# Reading a nanobody interface on a RusA family endodeoxyribonuclease

The target, a RusA family crossover junction endodeoxyribonuclease from Actinomycetes: MKFTVIGLPVSQGSKRHVGRGIMVESSKNLRPWRDSVTAEARIARDGQMDGALLVACDFYLPRPKGHYGTGRNQGVLKPTAPRHPAKKPDIDKLARAILDALSAAGVYGDDAQVVRLEATKHYVTEHEADPLDVPGVIVTVSQTRSTR

The starting nanobody: QVQLVESGGGLVQAGGSLRLSCAASGRTFIIKTVGWFRQAPGKEREIVGAILIWEGVTYYADSVRGRVTISRDYAQNTVYLQMNSLKPEDTAVYYCAARTRYGNLENTPEEEYAYWGQGTQVTVSS

Predicted structure:
Amino acid sequence: MKFTVIGLPVSQGSKRHVGRGIMVESSKNLRPWRDSVTAEARIARDGQMDGALLVACDFYLPRPKGHYGTGRNQGVLKPTAPRHPAKKPDIDKLARAILDALSAAGVYGDDAQVVRLEATKHYVTEHEADPLDVPGVIVTVSQTRSTR
Amino acid sequence: QVQLVESGGGLVQAGGSLRLSCAASGRTFIIKTVGWFRQAPGKEREIVGAILIWEGVTYYADSVRGRVTISRDYAQNTVYLQMNSLKPEDTAVYYCAARTRYGNLENTPEEEYAYWGQGTQVTVSS
Repeated sequence: MKFTVIGLPVSQGSKRHVGRGIMVESSKNLRPWRDSVTAEARIARDGQMDGALLVACDFYLPRPKGHYGTGRNQGVLKPTAPRHPAKKPDIDKLARAILDALSAAGVYGDDAQVVRLEATKHYVTEHEADPLDVPGVIVTVSQTRSTR
Repeated sequence: QVQLVESGGGLVQAGGSLRLSCAASGRTFIIKTVGWFRQAPGKEREIVGAILIWEGVTYYADSVRGRVTISRDYAQNTVYLQMNSLKPEDTAVYYCAARTRYGNLENTPEEEYAYWGQGTQVTVSS
């Protein structure tokens, strides 16, 4: 199965104390993002998948404001802007949110079925022939080729 | 595939403030840039400012710099133009417009904006 979710990808964030030993999710945007992934996964699934699975995630992130010029160059990408998102959010935490959403959608019975996880972060590319030109994620869930 | 509707216009005294809204509907996820434009009677339409929706990068024309702020709803469906210290010269029909591509905010011609609202009247009395 393969599906796309449009929106700002949110990582499974760190917990924070709110007193009395209570821990809460520190990212207020995580639940809406995971709900969006779950909803798209439910639309895309054709029953629950059994056996060993591969999950591939291709994340597309917006560039931070600091990649763009100021004054006369507002909205112009700096020549020194990094090509790759080598900063937060952490790719493993982005992938964790996807795996949790797939479980909530009933794509698989147990995320222990996932024997291969492939995750990549990209910046959204302007005017390119990329699969996604807005923030989001492309998710692929497939059976492994273990039947050989 | 995108519809834009401006609201919040009206009559205001000089020195006053207004907040304009641009509500987007339809395939709003394709929007990369929202621009605010205005057209005074007998004049050509001019840019007021623009924002990259996902990145939050803003541009303001010199004629309004320091007096306006463009912001967005976190759900990405509404863009605001906050105007302060209004002058009679700010009297115009105000339009929001959407561009589906990234690019320089300052030098983007009007023709690059694919979707336009119908406009809202702002009248500043002396």

Let's get our bearings at the site, which was mostly loop. The binder's CDR1 reached target I6, on a strand, along with D133 and V134. CDR2 lay against target P62, the helical K65, Y68, Q74 and P135, while CDR3 met target G75, V76, V124 and E126. Residues are numbered sequentially along each chain, with no antibody numbering scheme.

Every structure here was computed, and every verdict on binding came from assessing those modelled interfaces, with nothing measured. A script chose mutations in the binder, and each trial was compared with the incumbent, the best design up to that point.

## 1. F29L

We begin in CDR1, with F29L. The phenylalanine had rested against target I6.

The variant was neither a better nor a poorer predicted binder, so the starting design stayed. Leucine also reached I6, suggesting that this greasy contact did not need a ring. Elsewhere, binder Y102 lost its backbone hydrogen bond to target E126, at no evident net cost.

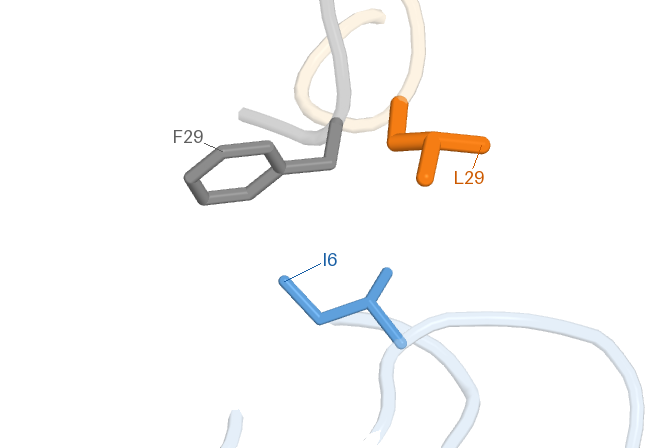
F29L beside target I6, with the old side chain in gray, the new one in orange and target residues in blue. Dashes in these pictures mark polar contacts in a single prediction; some don't hold up in repeat predictions, and the text doesn't count them.

## 2. V57I

V57I added one carbon to a CDR2 side chain that touched target K65 and Y68.

This gave a poorer predicted binder and was dropped. Isoleucine kept both neighbours and added target Q74, while binder W54 gained target L8 and binder E106 gained target R72. But binder L52 lost target Y68, and the backbone bond from binder Y102 to target E126 disappeared. Perhaps the extra bulk disturbed the fit around Y68.

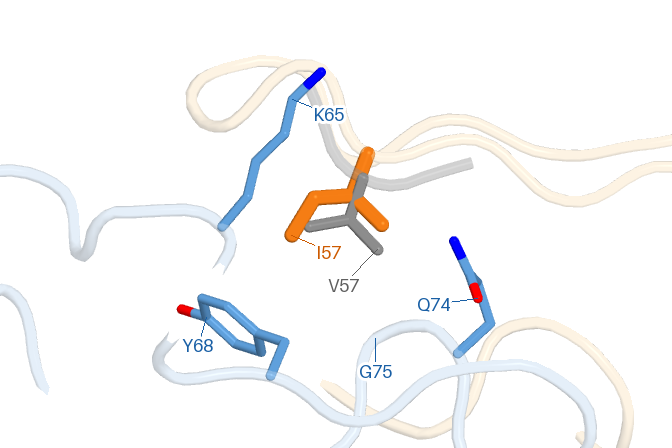
V57I with target K65, Y68, Q74 and G75.

## 3. Y102K

Now to CDR3, and Y102K. The tyrosine had leaned on target V124 and E126, with a backbone hydrogen bond to the latter.

Out came a better predicted binder, which became the incumbent. Lysine gave up V124 and the backbone bond, but stayed against E126 and formed a salt bridge with it. A flexible, positive side chain was probably a more suitable partner for that carboxylate than a neutral ring.

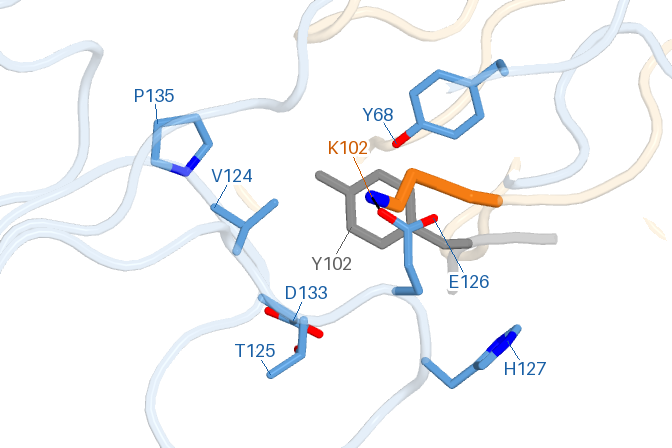
Y102K with surrounding target residues, including V124, T125, E126 and H127.

## 4. G56Y

G56Y put an aromatic side chain on a CDR2 glycine that only grazed target K65.

The result was a far poorer predicted binder, and glycine stayed. Tyrosine did settle against K65, so the contacts alone don't explain the drop. Glycine allows backbone angles that other residues find costly, and the loop may have relied on that freedom.

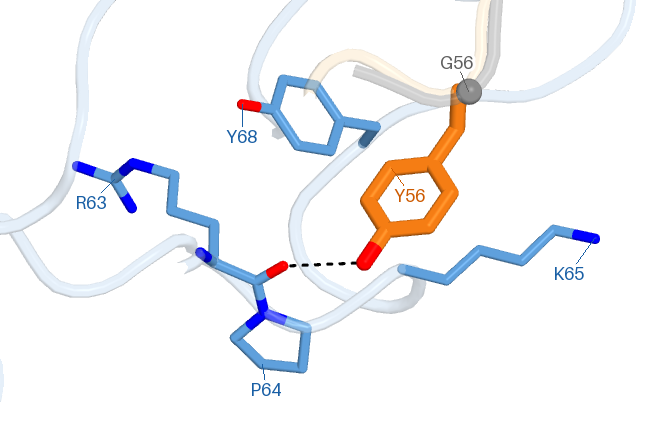
G56Y near target R63, P64, K65 and Y68, with the old binder laid onto the new pose.

## 5. E55Q

Next door, E55Q swapped a carboxylate for a neutral amide of similar size. In the incumbent, this glutamate contacted target R63 and Y68.

The variant was rejected as a much poorer predicted binder, and it could not be placed reliably on the target. With positive R63 so close, the negative charge may have mattered, although no salt bridge had been seen there.

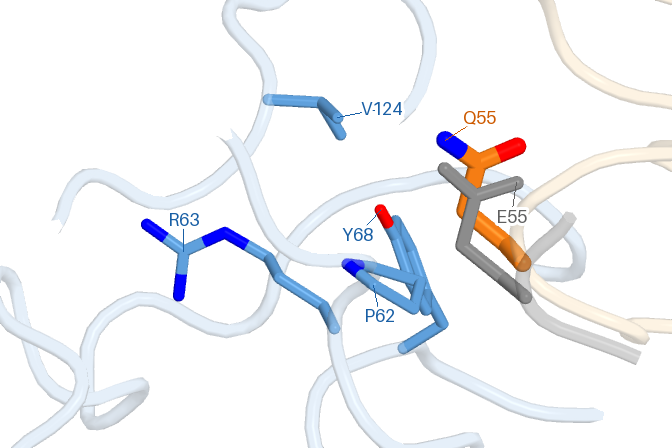
E55Q with target P62, R63, Y68 and V124.

## 6. T58Q

T58Q lengthened a polar CDR2 residue that had only a glancing contact with target Q74.

Predicted binding was essentially unchanged, and the incumbent held. Glutamine stayed just as marginal to Q74, so this side chain probably had little to do at the interface.

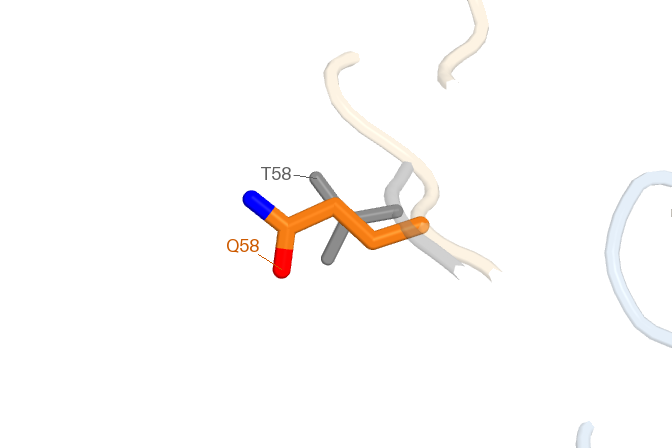
T58Q, with no target residue close enough to be drawn.

## 7. F29W

Back in CDR1, F29W enlarged the ring that lay against target I6.

It made a comparable predicted binder, and phenylalanine was retained. Tryptophan met I6 just as leucine had. Since smaller and larger hydrophobic residues both served, this seemed a forgiving position.

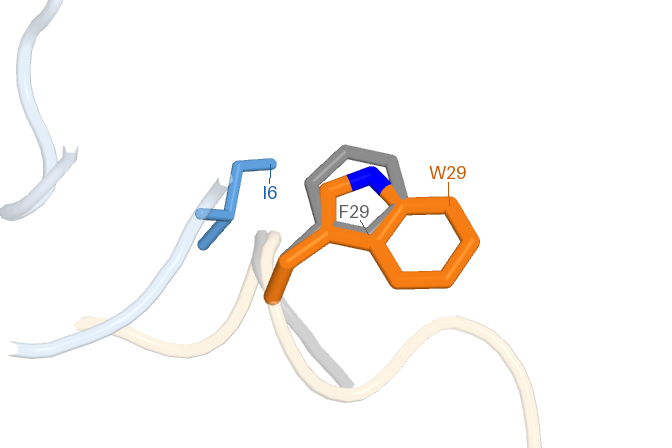
F29W beside target I6.

## 8. G103F

G103F placed a large ring in CDR3, where glycine had merely brushed target Q74 and G75.

This was a far poorer predicted binder, with no trustworthy binding arrangement, and it was discarded. There may have been no room for the ring, or the loop may have needed glycine's flexibility. The trial can't separate those ideas.

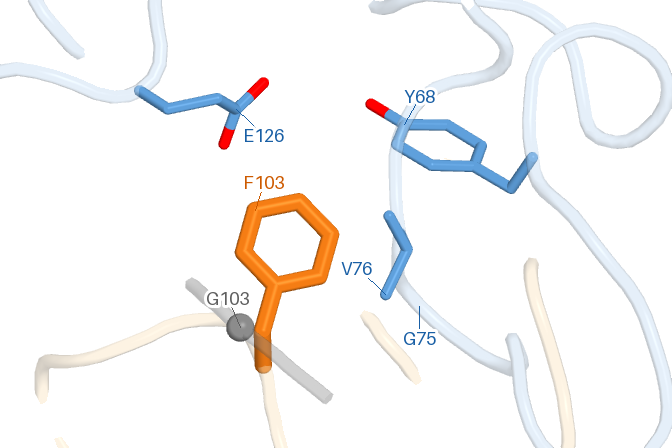
G103F with target Y68, G75, V76 and E126.

## 9. W54M

W54M exchanged a rigid CDR2 ring for a slender, flexible chain. The tryptophan had sat against target P135.

A much poorer predicted binder resulted, so tryptophan remained. The model no longer settled on a convincing complex. Aromatic faces stack well against proline, and methionine, though hydrophobic, probably could not replace that broad surface.

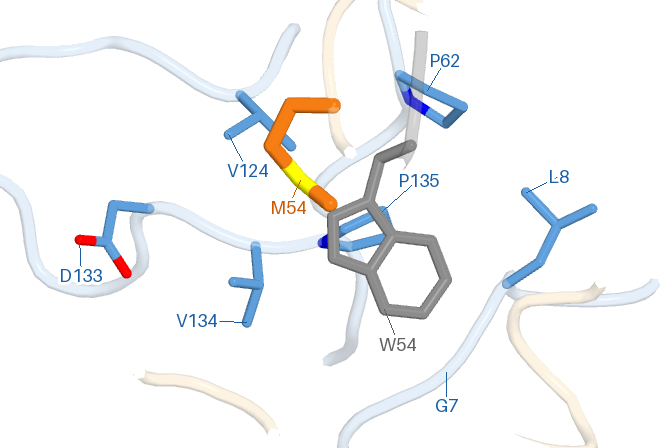
W54M with nearby target residues, including L8, P62, V134 and P135.

## 10. N104L

N104L kept roughly the shape of a CDR3 side chain while removing its polarity. Asparagine had touched target V76 and hydrogen-bonded to the backbone of target R72.

The leucine version was a poorer predicted binder and was set aside. It kept V76 and picked up target N73, but the hydrogen bond was gone. Apparently the added contact did not repay the loss of a polar partner for that backbone.

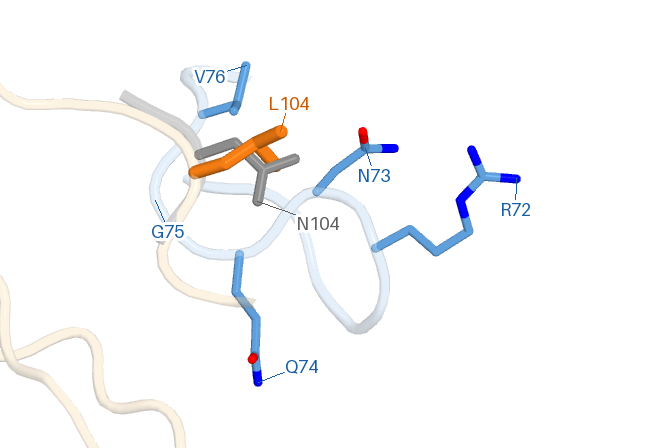
N104L along the target loop from R72 to V76.

## 11. F29H, V57W and N107Q

Here F29H, V57W and N107Q arrived together, one in each CDR. Binder F29 had touched target I6, binder V57 had nestled among target K65, Y68 and Q74, and binder N107 had skimmed target R72.

The combination proved a far poorer predicted binder, without a dependable docked structure, and none of it was kept. Crowding by tryptophan would fit the earlier isoleucine result at position 57, but we can't pin the blame on any one mutation.

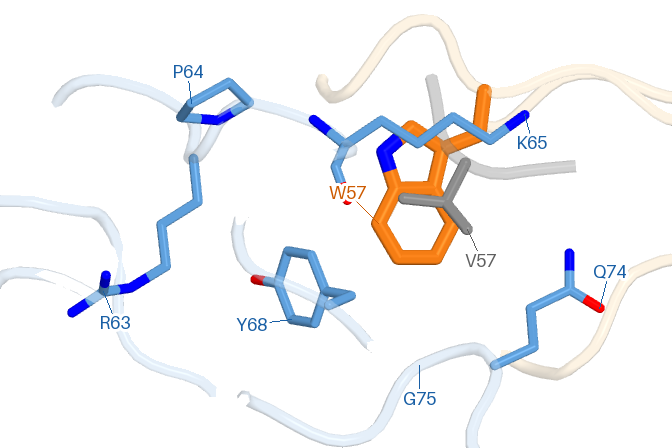
V57W, one of this trial's mutations, with target residues including K65, Y68, Q74 and G75.

## 12. L105V

L105V shortened a CDR3 leucine that lay against target Q74 and G75 and shared a backbone-to-backbone hydrogen bond with Q74.

Valine made for a much poorer predicted binder, whose position on the target was uncertain, and leucine stayed. Valine has less reach and branches right beside the backbone, so it may have upset both the side-chain fit and the hydrogen bond.

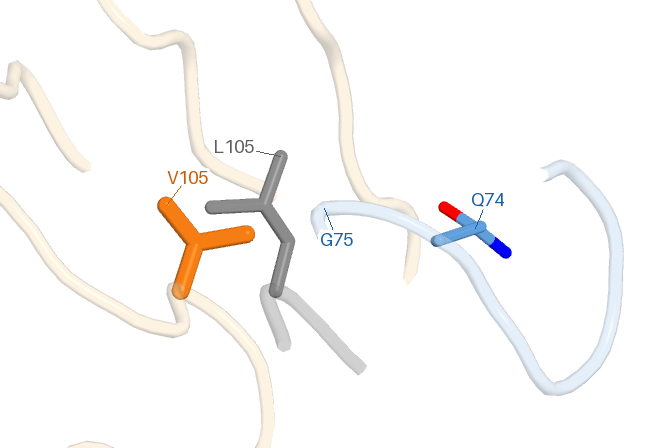
L105V with target Q74 and G75.

## 13. L52M

L52M replaced a branched CDR2 side chain with a longer, unbranched one. The leucine had been in contact with target Y68.

This design was a better predicted binder and took over as incumbent. Methionine held on to Y68 and also reached target G75. Its flexibility plausibly let it fill the space beside that glycine.

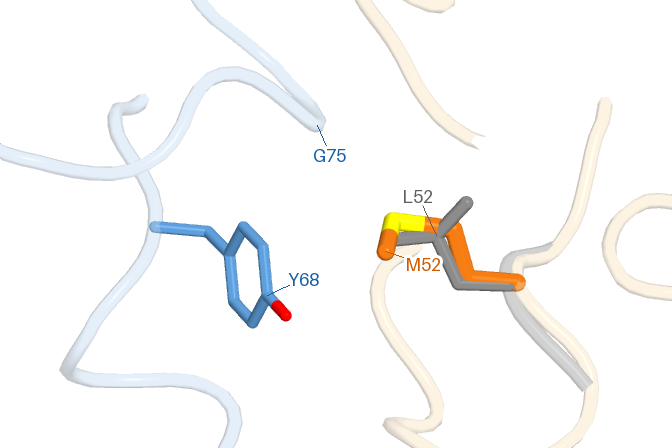
L52M with target Y68 and G75.

## 14. F29Y, E106R and N107K

This trial combined F29Y in CDR1 with E106R and N107K in CDR3. Beforehand, binder F29 touched target I6, binder E106 lay against target R72, and binder N107 had no consistent partner.

Together they produced a better predicted binder, and all were carried forward. Tyrosine kept I6, arginine hydrogen-bonded to the backbone of target G71, and lysine made only faint contact with R72. The new hydrogen bond is a tempting explanation, since adding positive charge near an arginine would not be expected to help in itself. Still, no variant isolated any of these mutations.

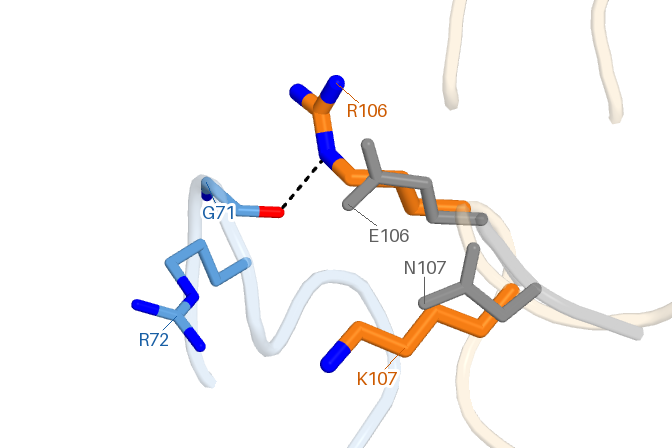
E106R and N107K with target G71 and R72.

## 15. K32Y

K32Y changed a CDR1 lysine that contacted target D133 and V134 and formed a salt bridge with D133.

It yielded a far poorer predicted binder, and the incumbent stood. Tyrosine touched target V124 and V134 but lost D133, and the nanobody shifted. Binder M52 lost target G75, binder E55 traded target Y68 for P62, and binder T58 lost a backbone hydrogen bond to target Q74, which binder Y59 and Y60 engaged instead. The salt bridge had probably helped hold the whole binder in register.

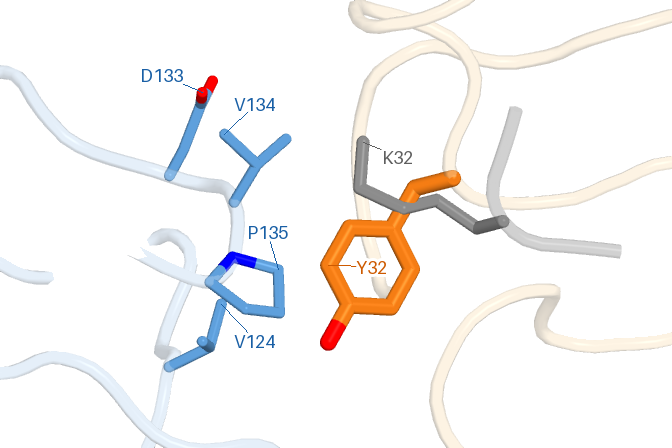
K32Y with target V124, D133, V134 and P135.

## What this target wants

The best design overall came from trial 14 and carried F29Y, L52M, Y102K, E106R and N107K. It was a far better predicted binder than the start, with a confidently modelled interface.

Its sequence: QVQLVESGGGLVQAGGSLRLSCAASGRTYIIKTVGWFRQAPGKEREIVGAIMIWEGVTYYADSVRGRVTISRDYAQNTVYLQMNSLKPEDTAVYYCAARTRKGNLRKTPEEEYAYWGQGTQVTVSS

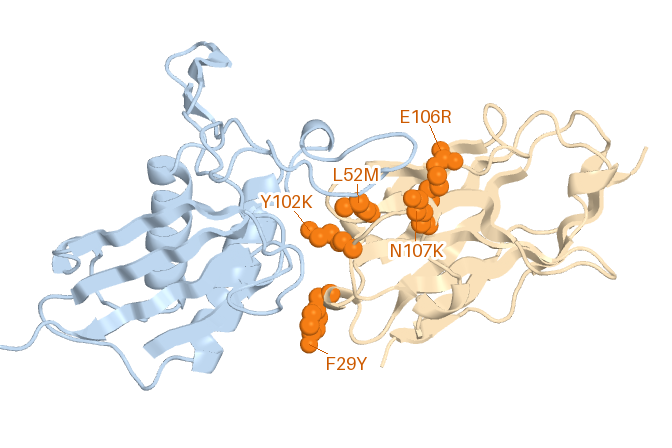
The final complex, with the target in pale blue, the binder in pale orange and side chains that differ from the start as orange spheres.

So what do we take home? The predictions favor lysines at binder positions 32 and 102, paired with target D133 and E126; tyrosine did less well at both. Around target Y68, they favor flexible methionine at 52, acidic glutamate at 55 and compact valine at 57, with tryptophan at 54 covering target P135.

Along the target loop from G71 to V76, they favor hydrogen bonds to the backbone, supplied by binder N104 and L105, with leucine's side chain also fitting against target Q74. Binder R106 added such a bond, though its benefit was seen only in combination. Position 29 accepted several hydrophobic side chains against target I6, and position 58 tolerated a longer polar one.

The predictions argue against putting rings on binder glycines 56 and 103, enlarging 57, shrinking 54 or 105, neutralizing 32 or 55, and making 104 nonpolar. Several poorer predicted binders gained contacts, so in these models a matched charge or a close fit seemed to count for more than simply touching more of the target.